# Changing an antibody Fv against a Natronococcus protein

The target was a multi-ubiquitin domain-containing protein from Natronococcus, possibly just one domain of it.

Target sequence: MPQSVIVNGEEILVGENTTITVLRKAAGISDETIAFYQTDNDVVRLLQDDDVITEQVPEGATIEFHPGQIGLRSEDHSNDTRR

Starting antibody Fv: VH: QVQLVQSGAEVKKPGSSVKVSCKASGGSLNQFDVSWVRQAPGQGLEWMGWIRPVTGTTNYAQKFQGRVIITADESSNTAYMELNSLKSEDTAVYYCAKLPYPRKVLGVIFTPNKNNIWGQGTMVTVSS VL: DIVLTQTPLSLPVSLGDQASISCRSSQSLLNSDGNTYLHWYLQKPGQSPKLLIYKVSNRFSGVPDRFSGSGSGTDFTLKISRVEAEDLGVYFCSQVDESLRVTFGAGTKLELK

Predicted structure:
């Protein structure tokens, strides 16, 4: 069965060999964005362009594409002075 | 959230052409098909066609085949609808919209989503 | 192209009434994927159409549960259990066929008696 995921608020169906690269091309999503999904525990899982969605992403998960930085990242306190 | 903003009202003479723009903001035009729908005063809605910007593919209603040209420009994030050989019965409000239907691109199927996106409409008046 | 016939074309009501609007298609709207892309819109004067119901019976986000859609094949119905003033306007059914061509019904004007 095709796997269901959510992208840009839209439910999509992907095949067994659909990579993040193919998804970007099909959805018109920039290569300059970072792909990820959040687990049930709010853990962010980054996705590489060659990752196969059916192998790496749970059924029904939301795949997000954000410029540069994910807003949930915490910085190391000992490095606050590095910019 | 994507928004569609259209060009301003136009007054045209019979026999001329009009080109209405539809600029997307808050997202890329490549993420959906852009349909054009018109509505004559006091009348119903009439679908004219769509463009799939990611592939450049178009689909036109039979009534408008040969008179309508729908295009998209990725660099300006704008879709256009051009209607040629205008007649008084072409007087209408012209909308661009994302309409709910499945979209298949590169083996990926985009199902109808929960977004309802219509431009504000562009009044085109054709008078002699 | 698929023709959608709406009845009635005008539906006078009192606030609080139940309303029912019919949309009939010239051929079955059941697609090969098992879905039916029959949608309902409400248009108020001076506004763009707003999606109410998609795929026969699914309420769009923010649409009150007094709106319901039903039907299959060629016969479809939109019901409003208790009409409120904000519900007045013109209702359109719409379909998307296998070739992704779109047609609309002529509209039903829901108006006060």
């Amino acid at each position: 069965m095709p796997q269901s995921v959510i992208v840009n608020g839209e439910e999509i169906l992907v095949g067994e060999n659909t990579t993040i690269t193919v998804l970007r091309k099909a959805a018109g999503i920039s290569d300059e964005t970072i792909a990820f999904y959040q687990t049930d525990n709010d853990v962010v899982r980054l996705l590489q362009d060659d990752d196969v969605i059916t192998e790496q992403v749970p059924e029904g998960a939301t795949i997000e594409f954000h410029p540069g930085q994910i807003g949930l990242r915490s910085e190391d306190h000992s490095n606050d002075t590095r910019r | 959230q994507v928004q569609l903003v259209q060009s301003g009202a136009e007054v045209k003479k019979p026999g001329s052409s009009v080109k209405v723009s539809c600029k997307a903001s808050g997202g890329s035009l490549n993420q959906f098909d852009v349909s054009w729908v018109r509505q004559a005063p006091g009348q119903g809605l009439e679908w004219m066609g769509w463009i799939r910007p990611v592939t450049g593919t178009t689909n036109y209603a039979q009534k408008f085949q040969g008179r309508v040209i729908i295009t998209a420009d990725e660099s300006s994030n704008t879709a256009y609808m051009e209607l040629n050989s205008l007649k008084s019965e072409d007087t209408a409000v012209y909308y661009c919209a994302k309409l709910p239907y499945p979209r298949k691109v590169l083996g990926v199927i985009f199902t109808p989503n929960k977004n309802n996106i219509w431009g504000q409409g562009t009044m085109v008046t054709v008078s002699s | 192209d698929i023709v959608l016939t709406q009845t009635p074309l005008s539906l006078p009501v009192s606030l609080g009434d139940q309303a029912s609007i019919s949309c009939r298609s010239s051929q079955s709207l059941l697609n090969s994927d098992g879905n039916t892309y029959l949608h309902w819109y409400l248009q108020k004067p001076g506004q763009s159409p707003k999606l109410l119901i998609y795929k026969v019976s699914n309420r769009f986000s923010g649409v009150p549960d007094r709106f319901s859609g039903s039907g299959s094949g060629t016969d479809f119905t939109l019901k409003i259990s208790r009409v409120e003033a904000e519900d007045l306007g013109v209702y359109f059914c719409s379909q998307v066929d296998e070739s992704l061509r779109v047609t609309f019904g002529a509209g039903t004007k829901l108006e006060l008696k």

The site comprised a strand (Glu10 to Val14), a helix (Val22 to Ala27) and nearby loops. Binder residues carry H: for heavy chain or L: for light chain, numbered sequentially along each, while target residues have no prefix. Nothing was tested at the bench: all structures and effects on binding were model predictions.

Initially, the CDR-H3 loop laid hydrophobic side chains against the helix and strand, while H:Ile109 and H:Thr111 formed backbone hydrogen bonds with Leu13 and Glu11. Each round was compared with the reference, the best design so far.

## Round 1: H:p.Asn30Gln, H:p.Gln31Leu, H:p.Phe110Asp, H:p.Asn115Leu

The model judged this variant far less likely to bind and could not place it reliably. H:Phe110 had rested against Ile12, Ala26 and Ala27, whereas the other positions made little or no contact. A carboxylate would suit that nonpolar patch poorly, making aspartate the leading suspect.

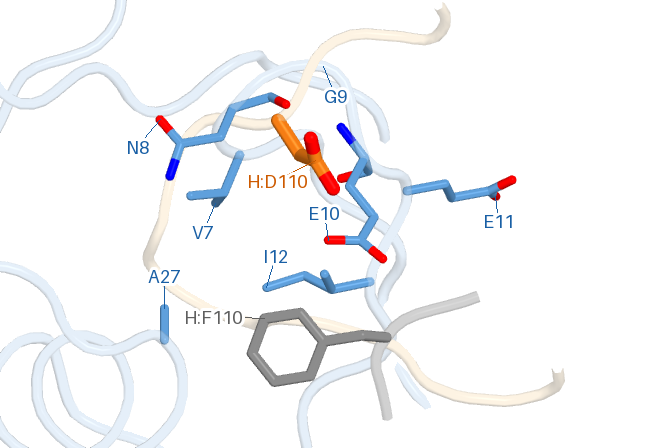
H:p.Phe110Asp near Ile12 and Ala27, overlaid on the earlier pose, with the old side chain gray, the new one orange and target residues blue. Only one of the repeated predictions is pictured each time, with dashes for its possible hydrogen bonds; only those that persist from model to model count as bonds in the text.

## Round 2: H:p.Asn30Leu, H:p.Val108Tyr, H:p.Ile109Phe

Binding became much less likely, by the model, and no dependable pose emerged. H:Val108 had nestled against Ile12 and Ala26, and H:Ile109 against Leu13, while H:Asn30 was peripheral. Aromatic rings may have been too bulky here to let the backbones pair.

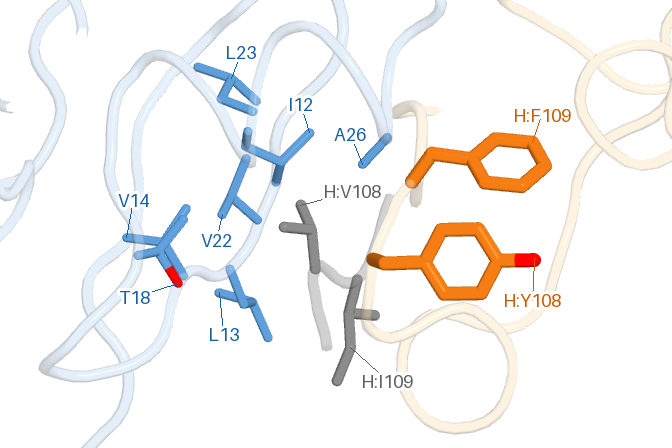
H:p.Val108Tyr and H:p.Ile109Phe near Ile12, Leu13 and Ala26, overlaid on the earlier pose.

## Round 3: H:p.Asn30Ser, H:p.Leu106Ile, H:p.Thr111Asn

These modest substitutions left the design far less likely to bind in the model, its position uncertain. H:Leu106 had covered Lys25 and Ala26, and H:Thr111 had hydrogen-bonded to the Glu11 backbone. Isoleucine branches closer to the main chain, and asparagine lacks threonine's hydroxyl, so either could have disturbed the fit.

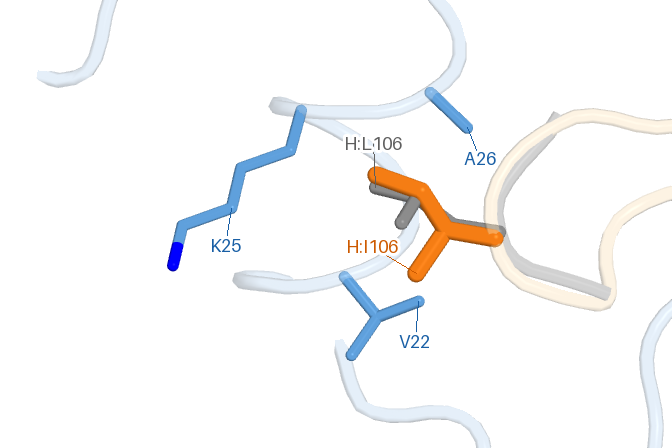
H:p.Leu106Ile beside Val22, Lys25 and Ala26.

## Round 4: H:p.Ser28Arg, H:p.Gly107Asp

The predicted likelihood of binding fell sharply, leaving no trustworthy pose. H:Ser28 had only grazed Gly28, and H:Gly107 Leu13, so lost contacts explained little. Glycine permits backbone angles that other residues resist, and the loop may have needed that freedom.

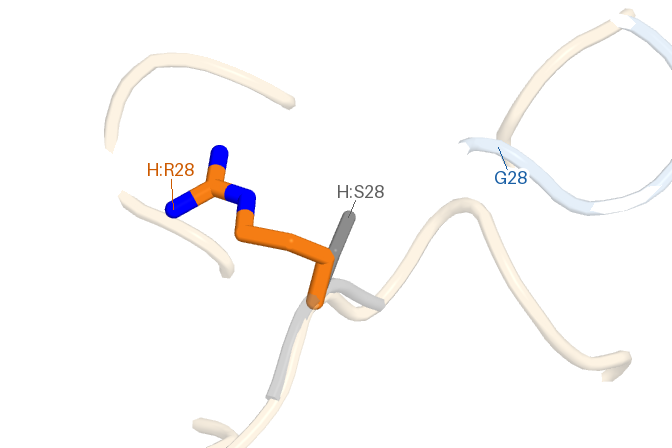
H:p.Ser28Arg near Gly28, overlaid on the earlier pose.

## Round 5: H:p.Arg103Phe, H:p.Ile109Val, H:p.Phe110Tyr

By the model, this combination was much less likely to bind, and its placement was unresolved. H:Arg103 had merely brushed Ala26. Valine offered Leu13 less surface, while tyrosine would bring a hydroxyl toward the nonpolar patch around Ile12. Their effects could not be separated.

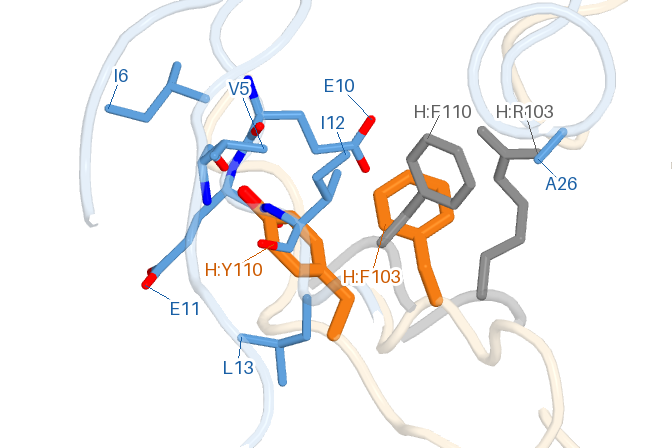
H:p.Phe110Tyr and H:p.Arg103Phe near Glu10, Ile12 and Ala26, overlaid on the earlier pose.

## Round 6: H:p.Phe110Pro, H:p.Thr111Ser

The model rated binding far less likely and found no convincing pose. Proline removed the aromatic ring from Ile12, Ala26 and Ala27 and probably constrained the backbone between the strand-pairing residues. Serine kept a hydroxyl but lacked the branching that helps threonine favor an extended chain.

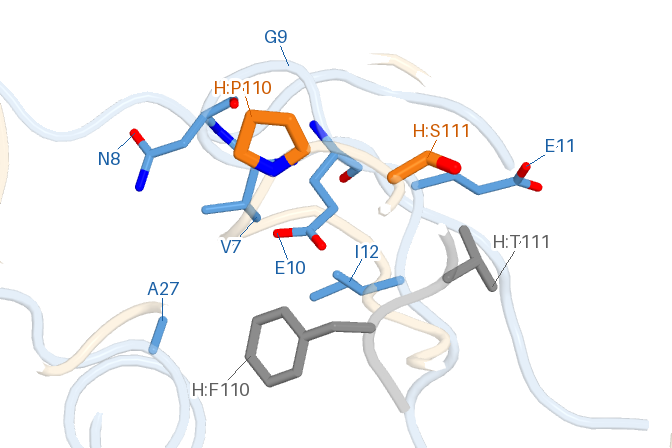
H:p.Phe110Pro and H:p.Thr111Ser near Glu11, Ile12 and Ala27, overlaid on the earlier pose.

## Round 7: H:p.Pro112Ala, L:p.Leu38Phe

This pair was more likely to bind, by the model, and became the reference. H:Pro112 had made no lasting contact, but H:Ala112 hydrogen-bonded to Glu10 through its backbone. Proline lacks an amide hydrogen, so replacing it plausibly freed a donor. L:Phe38, like the leucine before it, stayed off the target, though an indirect contribution remained possible.

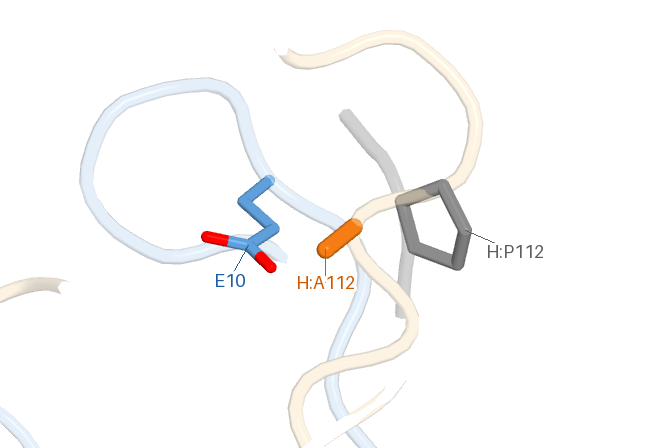
H:p.Pro112Ala beside Glu10.

## Round 8: H:p.Leu106Phe, H:p.Lys114Gln, L:p.Leu100Pro

The modelled likelihood of binding rose, and all three changes entered the reference. H:Phe106 lay against Lys25 and Ala26 as leucine had, its broad ring perhaps covering the alanine and lysine's nonpolar stem better. H:Gln114 lost a faint contact with Gly9, and L:Pro100 remained outside the interface. No change was tested alone.

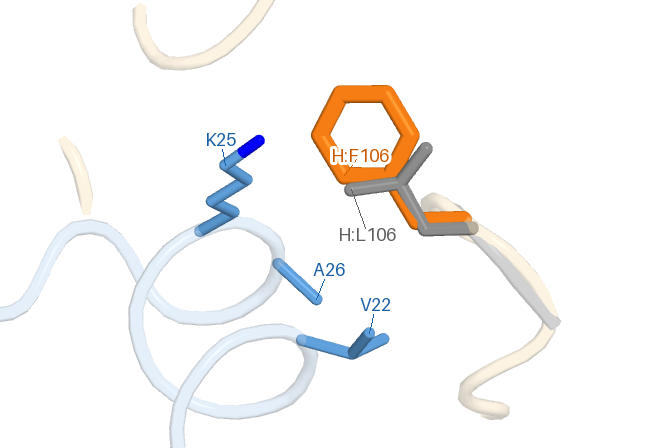
H:p.Leu106Phe beside Val22, Lys25 and Ala26.

## Round 9: H:p.Lys98Leu, H:p.Phe106Tyr, H:p.Ile109Arg, H:p.Asn113Ser

Here the model found binding less likely, so the reference stood. H:Tyr106 still met Lys25 and Ala26, and H:Arg109 kept both the packing and the backbone bond with Leu13. H:Leu98, like lysine, made no lasting contact, and H:Ser113 lost only a glancing one with Glu10. The contacts did not explain the decline, although more polar groups beside nonpolar surfaces may have contributed.

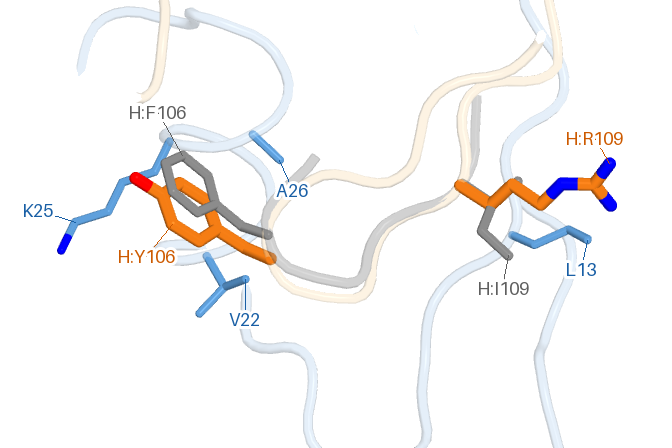
H:p.Phe106Tyr and H:p.Ile109Arg beside Leu13, Lys25 and Ala26.

## Round 10: H:p.Thr57Glu, H:p.Lys98Arg, H:p.Val105Ile, L:p.Asn31His

The resulting design was more likely to bind in the model and took over as the reference. H:Arg98 formed a salt bridge with Glu10 that lysine had not, possibly thanks to its longer reach and broad guanidinium group. H:Ile105 kept valine's contact with Ala26 using a larger side chain. The other two positions stayed clear of the target. The salt bridge was a plausible, unproven source of the gain.

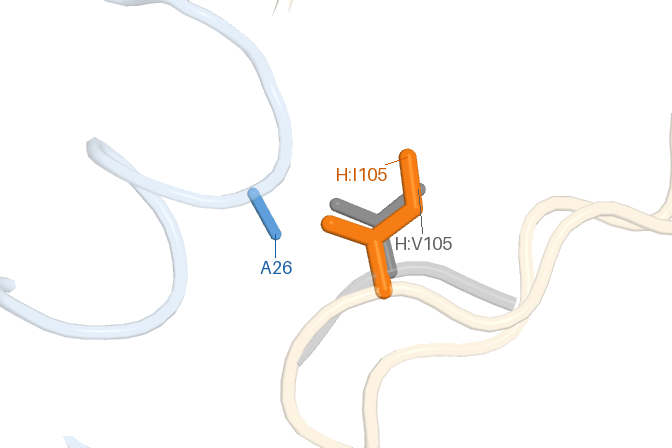
H:p.Val105Ile beside Ala26.

## Round 11: H:p.Arg98Ile, H:p.Phe106Tyr, H:p.Phe110Thr

Binding was predicted to be far less likely, with no reliable pose. Isoleucine could not form the Glu10 salt bridge, and threonine was probably too small to replace H:Phe110 across Glu10, Ile12, Ala26 and Ala27. H:Tyr106 had been compatible with helix contact in round 9, making it a weaker suspect.

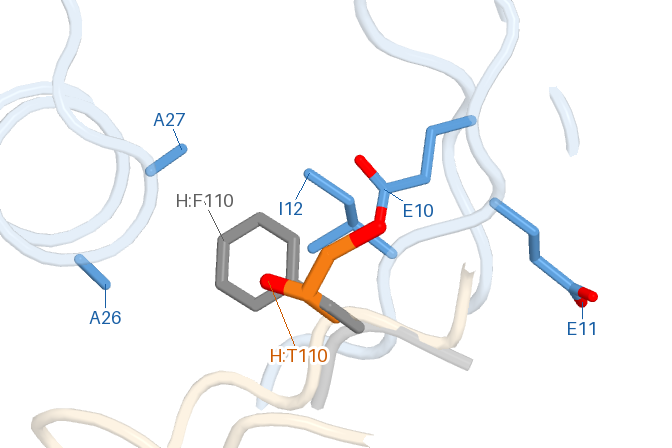
H:p.Phe110Thr beside Glu10, Ile12, Ala26 and Ala27.

## Round 12: H:p.Phe106Leu, H:p.Gly107Pro

The model could not settle on a pose and considered binding much less likely. Leucine had already fitted against Lys25 and Ala26 in earlier references, so suspicion fell on proline. Its rigid ring may have distorted the loop where glycine had skimmed Leu13 and Gly15.

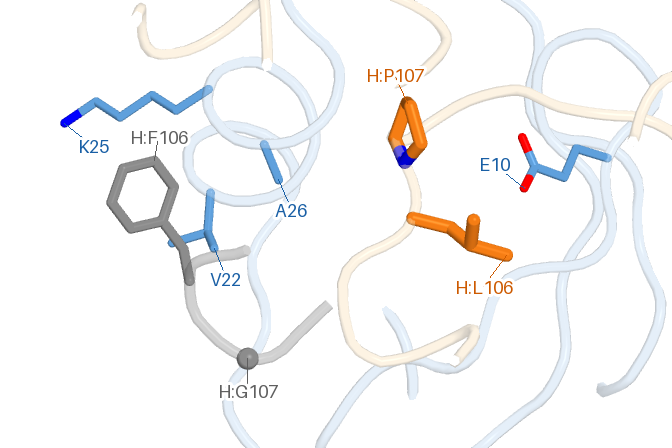
H:p.Phe106Leu and H:p.Gly107Pro near Val22, Lys25 and Ala26, overlaid on the earlier pose.

## Round 13: H:p.Val54Trp, H:p.Gly107Leu, H:p.Ile109Leu

This variant was far less likely to bind, according to the model, and lacked a credible pose. H:Val54 had lightly touched the stretch from Lys25 to Gly28, where tryptophan might have been crowded. H:Leu107 removed glycine's flexibility, and H:Leu109 altered the branching against Leu13. Any could have been responsible.

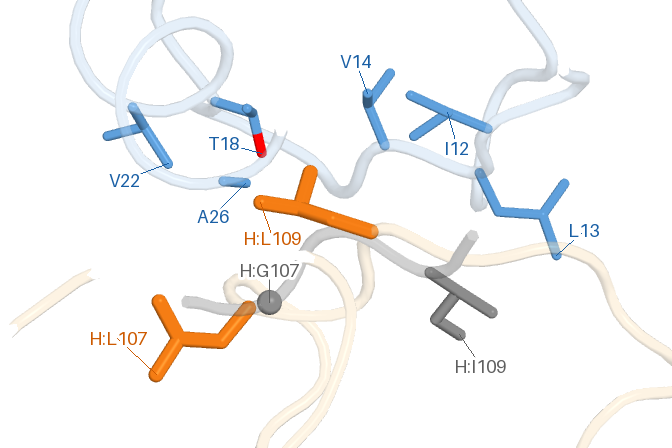
H:p.Ile109Leu and H:p.Gly107Leu near Leu13, Thr18 and Val22.

## Round 14: H:p.Ile109Leu, H:p.Phe110Arg

The computed chance of binding dropped steeply, and the pose became uncertain. Leucine reshaped the side chain facing Leu13, while arginine replaced the ring over Ile12, Ala26 and Ala27 with a charged group. Nearby Glu10 apparently offered too little compensation.

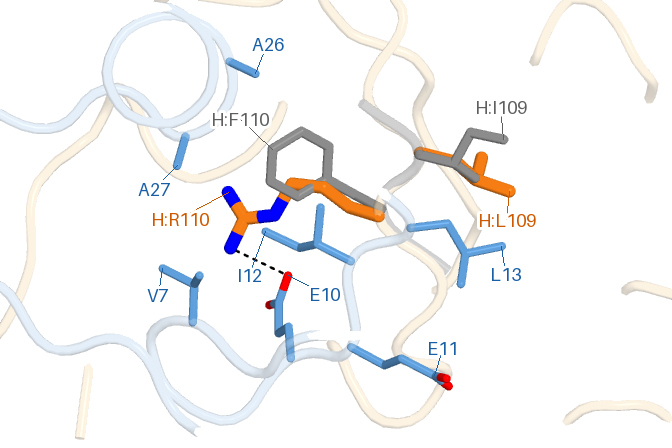
H:p.Phe110Arg and H:p.Ile109Leu near Glu10, Ile12 and Leu13.

## Round 15: H:p.Arg98Gln, H:p.Arg103Lys, H:p.Gly107Glu, H:p.Ala112Met

By the model, these changes made binding far less likely. H:Glu107 gained packing and a hydrogen bond with Thr18, and H:Phe106 reached Val22. However, H:Gln98 lost the Glu10 salt bridge, H:Met112 lost the backbone bond to Glu10, and H:Lys103 no longer grazed it. H:Val108 also left Ile12. The loop seemed to have loosened its hold on the strand, which the new contacts did not offset.

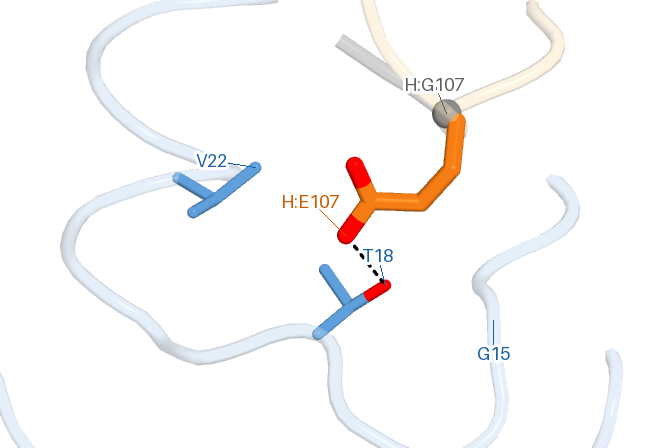
H:p.Gly107Glu beside Gly15, Thr18 and Val22.

## Round 16: H:p.Gln31Leu, H:p.Phe110Lys, H:p.Ala112Asn

The model gave no dependable placement and ranked this design much less likely to bind. Lysine probably suited the nonpolar patch under H:Phe110 poorly, and asparagine may have disturbed the backbone bond from H:Ala112 to Glu10. H:Gln31 had only skimmed Asn8.

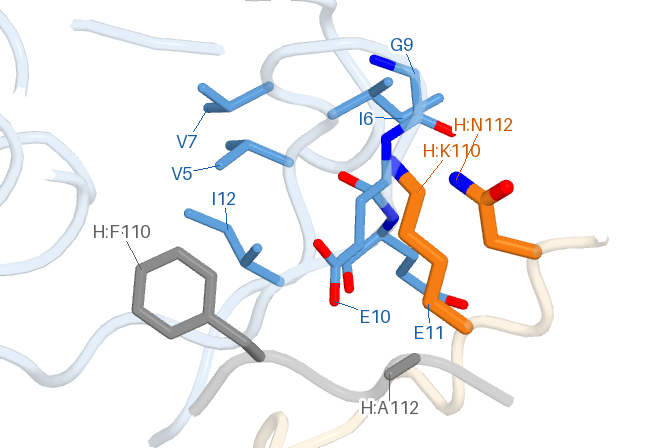
H:p.Phe110Lys and H:p.Ala112Asn near Glu10, Glu11 and Ile12, overlaid on the earlier pose.

## The final design

The best design came from round 10 and carried the changes of rounds 7, 8 and 10. By the model, it was far more likely to bind than the starting Fv, with moderate confidence in its interface.

Final sequence: VH: QVQLVQSGAEVKKPGSSVKVSCKASGGSLNQFDVSWVRQAPGQGLEWMGWIRPVTGETNYAQKFQGRVIITADESSNTAYMELNSLKSEDTAVYYCARLPYPRKIFGVIFTANQNNIWGQGTMVTVSS VL: DIVLTQTPLSLPVSLGDQASISCRSSQSLLHSDGNTYFHWYLQKPGQSPKLLIYKVSNRFSGVPDRFSGSGSGTDFTLKISRVEAEDLGVYFCSQVDESPRVTFGAGTKLELK

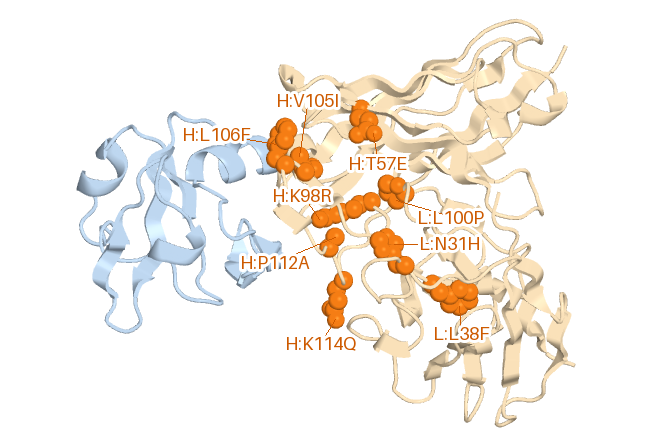
The final complex, with the target pale blue, the binder pale orange and side chains that differ from the start as orange spheres.

## What this target wants from a binder

The predictions favored a CDR-H3 that paired with the target's strand while covering the neighboring helix with nonpolar side chains. H:Ile109 and H:Thr111 supplied backbone bonds to Leu13 and Glu11, and both are beta-branched residues suited to an extended chain. Aliphatic H:Ile105 and aromatic H:Phe106 covered the helix around Ala26, while compact H:Val108 and aromatic H:Phe110 spanned Ile12 and Ala26. Glu10 was met by positively charged H:Arg98 and the backbones of H:Thr111 and small H:Ala112.

The predictions argued against replacing H:Phe110, even with tyrosine, or H:Gly107, since every such variant fared far worse. They also disfavored aromatic bulk at H:Val108, substitutions at H:Ile109 or H:Thr111, and giving up the Glu10 contacts. Because changes always came in groups, these preferences remained inferences, best supported where different replacements gave the same result.